# Substitutions in a minibinder against FlgC

The target was the flagellar basal body rod protein FlgC from Armatimonas sp.: MSITSLRISGSGLTAERARLDAISRNIANVETTRRADGQPGPYLRQSVPFEAITSENGQLGGVKVLETIEFSEKDKPLKEVFMPGHVHADRKTGILKLPNVDIIEEMVDMIAATRAYEANIGAANATKSMIAHAIELGRL

The starting design was an 85-residue minibinder: DDQSETIKKITKKIEKEALKILKPAKKGKKISKKELKELLKSAKKLKKIAKDMLDDDDGDDKDKLEFLIFKASILIIMAKILMKS

In silico complex, binder last:
Amino acid sequence: MSITSLRISGSGLTAERARLDAISRNIANVETTRRADGQPGPYLRQSVPFEAITSENGQLGGVKVLETIEFSEKDKPLKEVFMPGHVHADRKTGILKLPNVDIIEEMVDMIAATRAYEANIGAANATKSMIAHAIELGRL
Amino acid sequence: DDQSETIKKITKKIEKEALKILKPAKKGKKISKKELKELLKSAKKLKKIAKDMLDDDDGDDKDKLEFLIFKASILIIMAKILMKS
Repeated sequence: MSITSLRISGSGLTAERARLDAISRNIANVETTRRADGQPGPYLRQSVPFEAITSENGQLGGVKVLETIEFSEKDKPLKEVFMPGHVHADRKTGILKLPNVDIIEEMVDMIAATRAYEANIGAANATKSMIAHAIELGRL
Repeated sequence: DDQSETIKKITKKIEKEALKILKPAKKGKKISKKELKELLKSAKKLKKIAKDMLDDDDGDDKDKLEFLIFKASILIIMAKILMKS
């Protein structure tokens, strides 16, 4: 049993929490047509990427949570709906631009994050059990 | 213990119910309101069980239970949004 196994499991749980926070923000803003931060246009989908931390021999040593990114309209097109009565709809076309957030995509990401969480929990529990057995045997 | 096993079973049920929604939706098929209602029911049950355990817990599992409540709340919101569309 190794400290590296515990560290990998711990960093995975931190990454999952960060992903769920971003999912929550995306869902809360799914219809936000004007951002509170003063930037023009609707809310843009956010993601929290993470990078594998590799040891000198290429094995996974954990994950690093990177800074939150926004998906520009170029990266992920905004949704467009015909809603001429909306205050932010284009006066000529009646088209309202909505955030580039897709609830189905967010649900897929949530399931993926949950599976990663469960895998990390299983690894951590196995490591804890091995440490507990070693202590009982007087080896630690 | 029995409570940890109950949460595990409900979580697996939620995953199966979500996949029943997601797989057809990725193919462009209409999302069934019946399947959304089942997901909503399961997510509400998970939230209630986790809250009940949080009320009885004296601190050791608090962060894990709050995390489960958070996930269930997000699922409830997503299911409700999808049922309106």

The site lay on target helices, where L20, I27, I103, I104, M107, M110 and I111 formed a hydrophobic surface bordered by charged residues such as R115 and E118. The binder met it mainly with helices 1 and 3.

All complexes were modelled, and all binding outcomes were predicted from them rather than measured. Each variant was made from, and compared with, the best design so far, called the reference.

## K64->Y

Binder K64, in helix 3, only grazed target Y117. With tyrosine there, the variant ranked better and became the reference. Y64 rested against target L6, while binder F70 gained target D21 and binder F67 lost target R17. An aromatic ring probably offered more packing surface than the flexible, charged lysine.

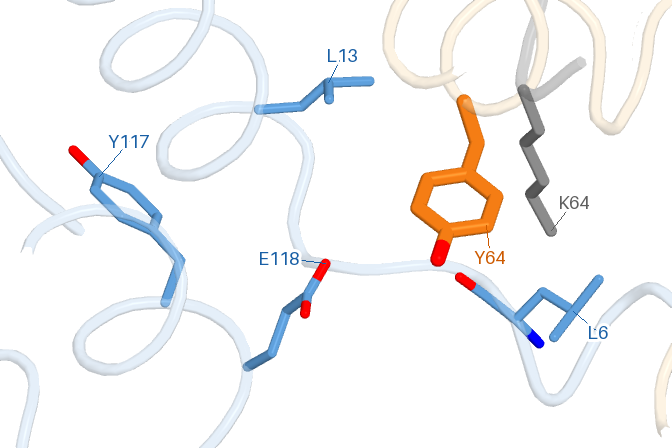
K64->Y, with the old side chain gray, the new one orange, and target L6, L13, Y117 and E118 blue. Each close-up shows one of several predicted models, with close polar atoms joined by dashes; some don't hold up in repeat predictions, and the text doesn't count them.

## F70->H

Binder F70, in helix 3, lay across target L20, D21 and S24. Histidine left the ranking about level and was not kept. It retained target L20 and D21 but lost S24, suggesting that this partly polar patch tolerated a smaller, more polar ring.

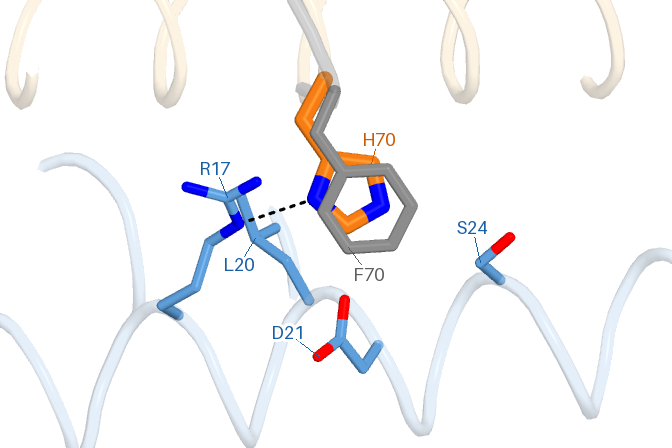
F70->H beside target R17, L20, D21 and S24.

## D60->P + I81->M

Binder loop residue D60 made a backbone hydrogen bond to target R7, and I81 in binder helix 3 touched target I103. The pair made little difference, so the reference stood. P60 lost the bond, while M81 reached target I27 and V30 as well as I103. Loss and gain may have cancelled, or neither mattered much.

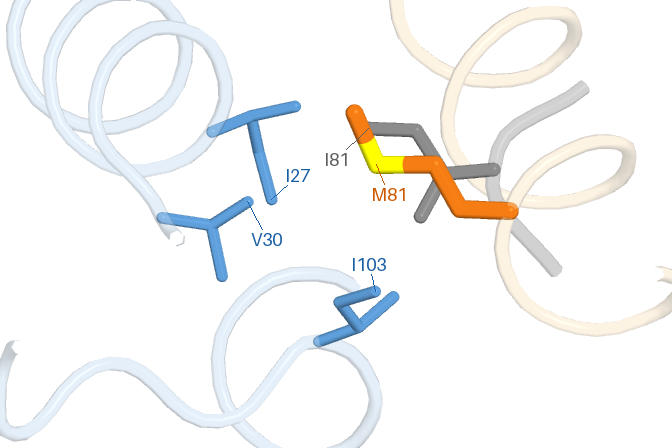
I81->M with target I27, V30 and I103.

## D60->R + D61->N

Next to binder D60 and its bond to target R7, binder D61 touched target I3 from helix 3. Replacing both aspartates gave a similar rank and no new reference. Neither new residue held a steady target contact, so these links to FlgC's N-terminal end seemed dispensable.

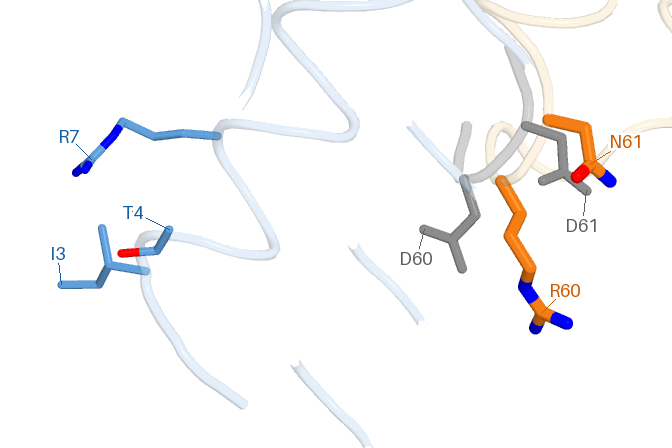
D60->R + D61->N near target I3, T4 and R7.

## M53->V

In helix 2, binder M53 also leaned on target I3. The valine variant ranked about the same and was set aside. Its shorter side chain lost the contact, again suggesting that target I3 contributed little.

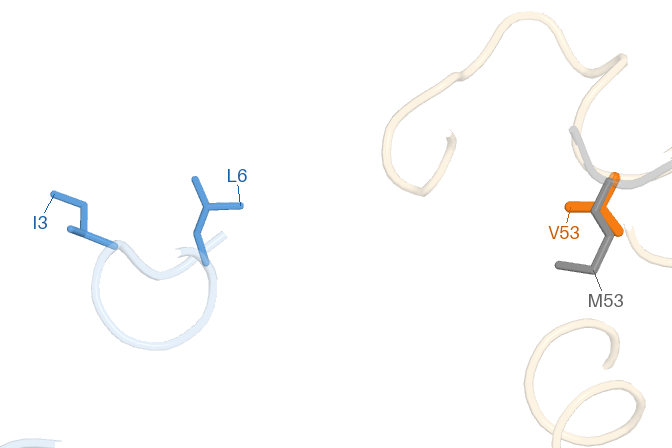
M53->V with target I3 and L6.

## T11->N

Binder T11, in helix 1, scarcely reached target E118. The modelled interface improved with asparagine, which joined Y64 in the reference. Both N11 and Y64 now formed hydrogen bonds to target E118, and Y64 also packed against target E118 and I121. Asparagine's amide extends farther than threonine's hydroxyl, which probably helped it engage the carboxylate. The gain came despite lost packing against target R115 and E16.

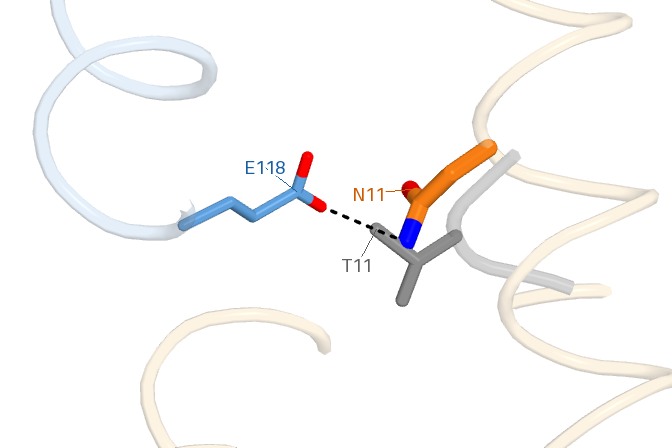
T11->N and target E118.

## L39->Y

From helix 2, binder L39 contacted target M107. Tyrosine ranked worse and was dropped. It still touched M107, but binder I31 lost target I104, and binder Y64 lost its packing and hydrogen bond with target E118. The larger ring may have disturbed how the binder's helices sat on the site.

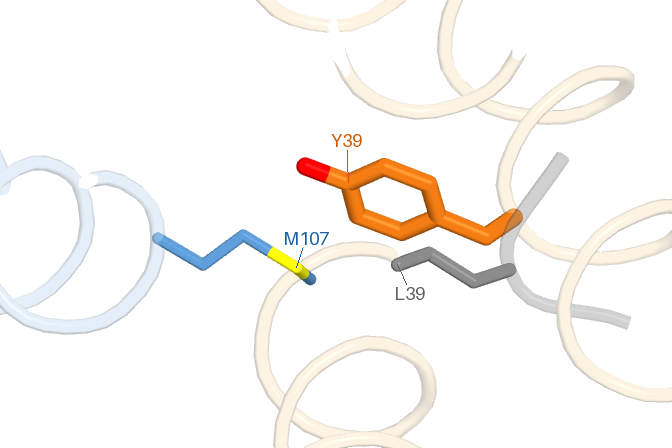
L39->Y beside target M107.

## L22->F

Binder L22, in helix 1, nestled among target I104, M107 and V108. With phenylalanine the modelled interface deteriorated, so leucine stayed. F22 lost target V108, and binder A18 and L39 lost target M107, although other contacts formed. This ring apparently fitted the patch less well, despite being hydrophobic.

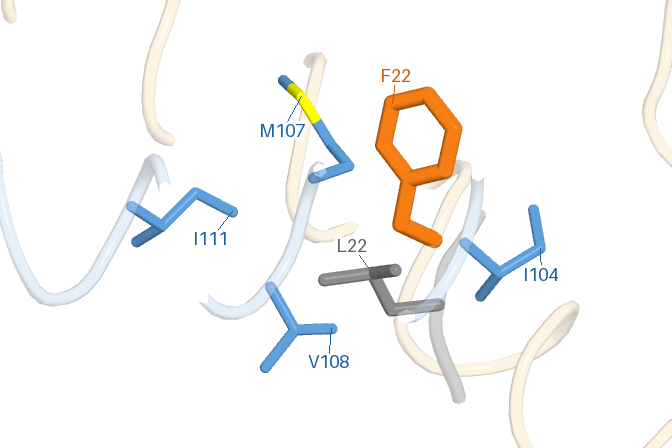
L22->F among target I104, M107, V108 and I111.

## A18->I + M78->R

Binder A18, in helix 1, touched target M107 and I111, while M78 in binder helix 3 sat among target I27, I103, E106, M107 and M110. The variant ranked far worse and was discarded. It could not be placed reliably on the target, leaving no contacts to interpret. A charge in M78's largely hydrophobic pocket was a plausible cause, but this pair alone could not separate the substitutions.

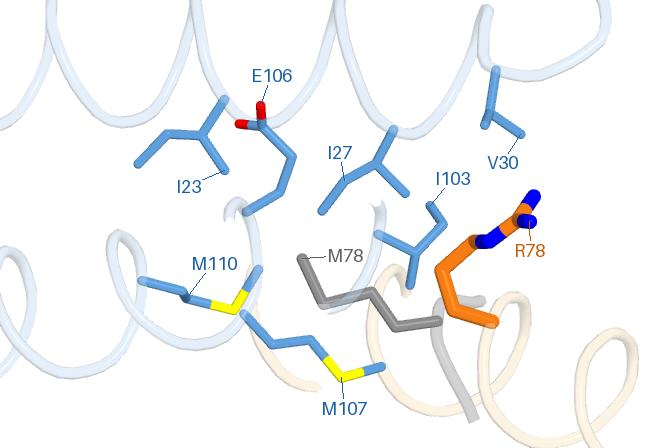
M78->R with target I23, I27, V30, I103, E106, M107 and M110.

## D52->K

Binder D52, in helix 2, had no lasting contact with FlgC. Reversing its charge left the rank essentially unchanged, and the reference remained. Lysine made no steady contact either, consistent with a position outside the interface.

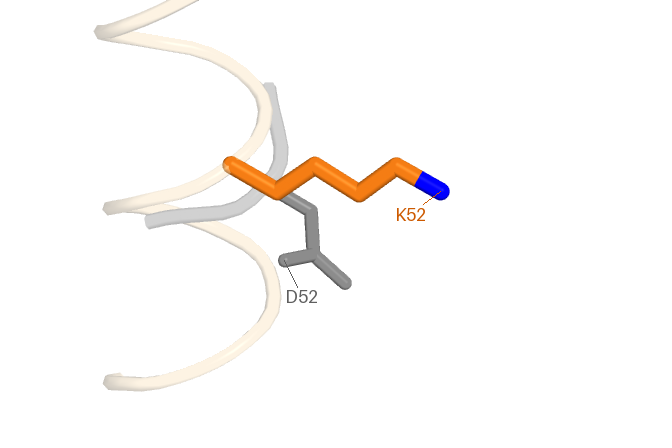
D52->K, with no target residue near enough to draw.

## I21->F + F67->N

Binder I21, in helix 1, brushed target I104, and F67 in binder helix 3 covered target L20, T114 and Y117. The modelled interface deteriorated sharply, and neither substitution was kept. F21 reached target M107, but N67 held only target Y117. Losing a ring that bridged two target helices was a likely cost, though the added bulk at binder position 21 could also have contributed.

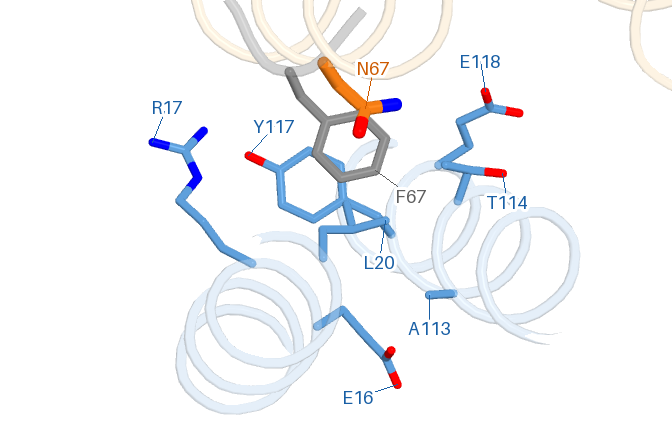
F67->N with target E16, R17, L20, A113, T114, Y117 and E118.

## M78->R

This variant changed only binder M78, in its pocket between target I27 and the helix bearing M107. It ranked far worse and was rejected. R78 kept target I103 and M107 but lost I27, E106 and M110, and other binder residues slipped off target I104 and M107. Burying a charge probably cost too much, even with acidic target E106 nearby. Arginine alone thus sufficed for a large drop, leaving the effect of A18->I unknown.

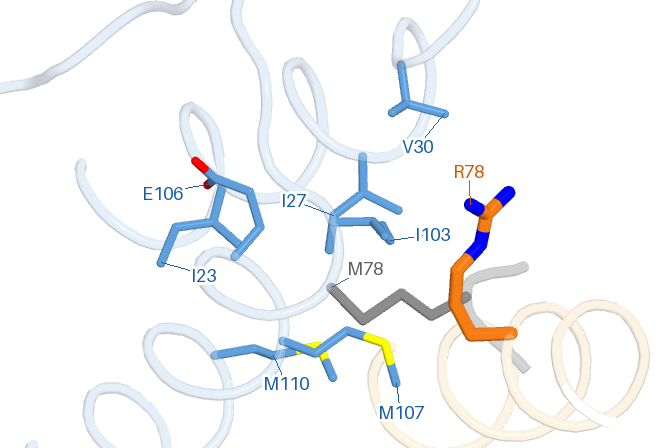
M78->R amid target I23, I27, V30, I103, E106, M107 and M110.

## I21->M + I74->W

Binder I21 lay at the fringe of target I104, whereas I74 in binder helix 3 pressed against target L20, S24 and M110. Together the substitutions ranked far worse and were abandoned. M21 made no steady contact. W74 hydrogen-bonded to target S24, but the binder shifted, and its A18 lost target M107 and I111. Tryptophan may have been too bulky, although it was never tested alone.

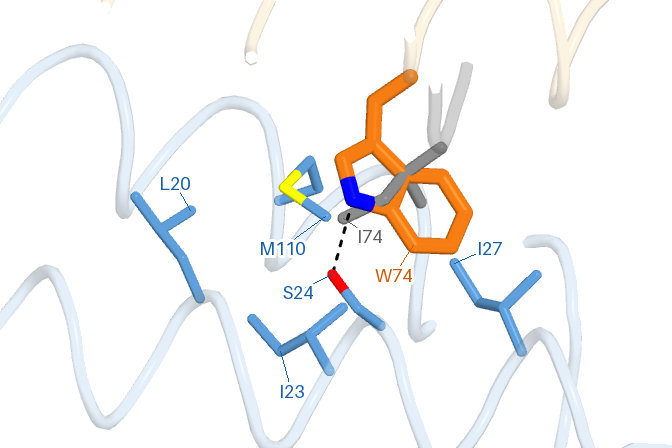
I74->W with target L20, I23, S24, I27 and M110.

## L22->Y

Tyrosine replaced binder L22, the neighbour of target I104, M107 and V108. The ranking held roughly steady, and leucine was retained. Y22 kept target I104 and V108 but lost M107. An aromatic ring could therefore be accommodated here, and the contacts did not clearly explain why tyrosine fared better than phenylalanine.

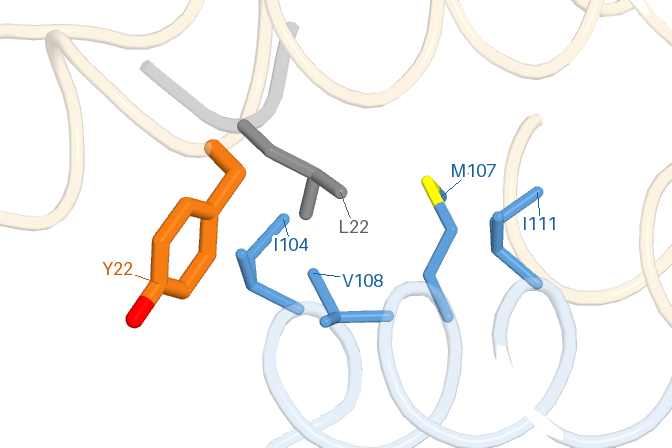
L22->Y among target I104, M107, V108 and I111.

## A18->Q + F70->L

Binder A18 faced target M107 and I111, and binder F70 faced target L20, D21 and S24. This variant ranked better and became the reference. Q18 kept alanine's partners, while L70 exchanged target S24 for R17. Binder L19, F67 and I74 gained target I111, R17 and I23, respectively, though binder I31 and L39 lost contacts. Helices 1 and 3 may have settled more snugly, but neither substitution could be credited alone.

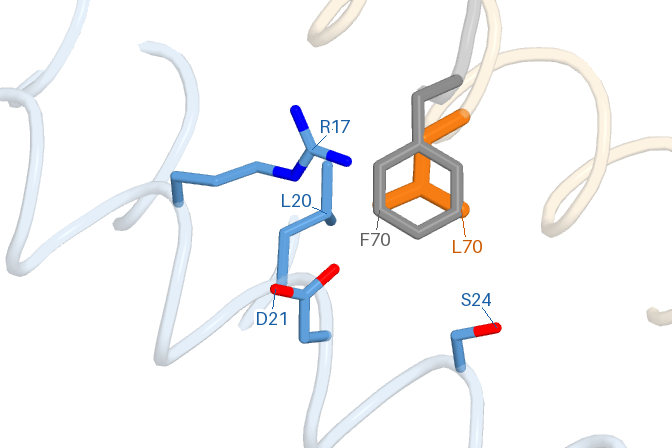
F70->L beside target R17, L20, D21 and S24.

## D1->S

Binder D1, in the N-terminal loop, had no stable partner on FlgC. Serine ranked much the same and was not adopted. It likewise found no partner, which probably explained the neutral result.

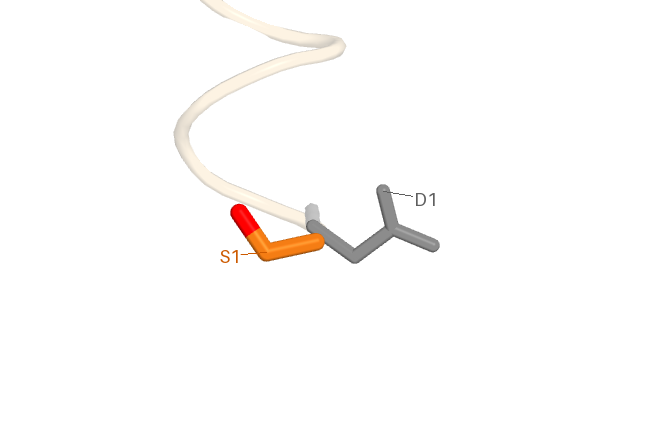
D1->S, with no target residue close enough to show.

## The final design

The best design carried T11->N + A18->Q + K64->Y + F70->L and ranked far better than the start, with a confidently predicted interface.

Its sequence was: DDQSETIKKINKKIEKEQLKILKPAKKGKKISKKELKELLKSAKKLKKIAKDMLDDDDGDDKDYLEFLILKASILIIMAKILMKS

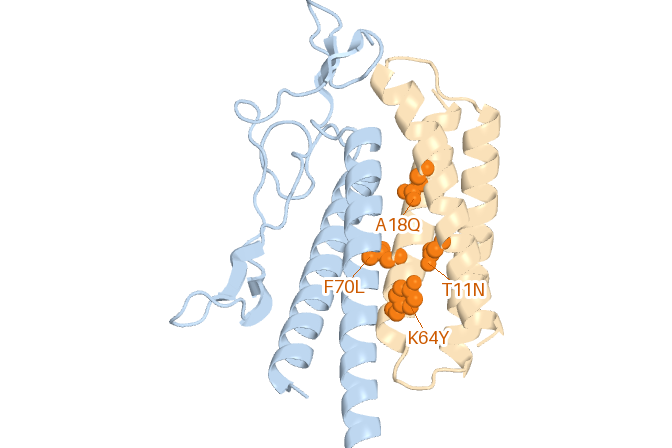
The whole final complex, with the target pale blue, the binder pale orange, and side chains that differ from the start as orange spheres.

## What FlgC wants from a binder

The predictions favored a hydrophobic centre, with binder F67, I74 and M78 spanning the target helices and binder L22 against target I104, M107 and V108. At the edge, they favored hydrogen-bond donors for target E118: asparagine at binder position 11 and tyrosine at 64, whose ring also packed against target Y117 and I121. Binder Q18 and L70 were favored as a pair.

They argued against arginine at binder position 78, tyrosine at 39 and phenylalanine at 22. A small polar residue at 67 and tryptophan at 74 also looked risky, though each was tested only alongside a substitution at 21. Changes at binder positions 1, 52, 53, 60 and 61 offered little predicted benefit.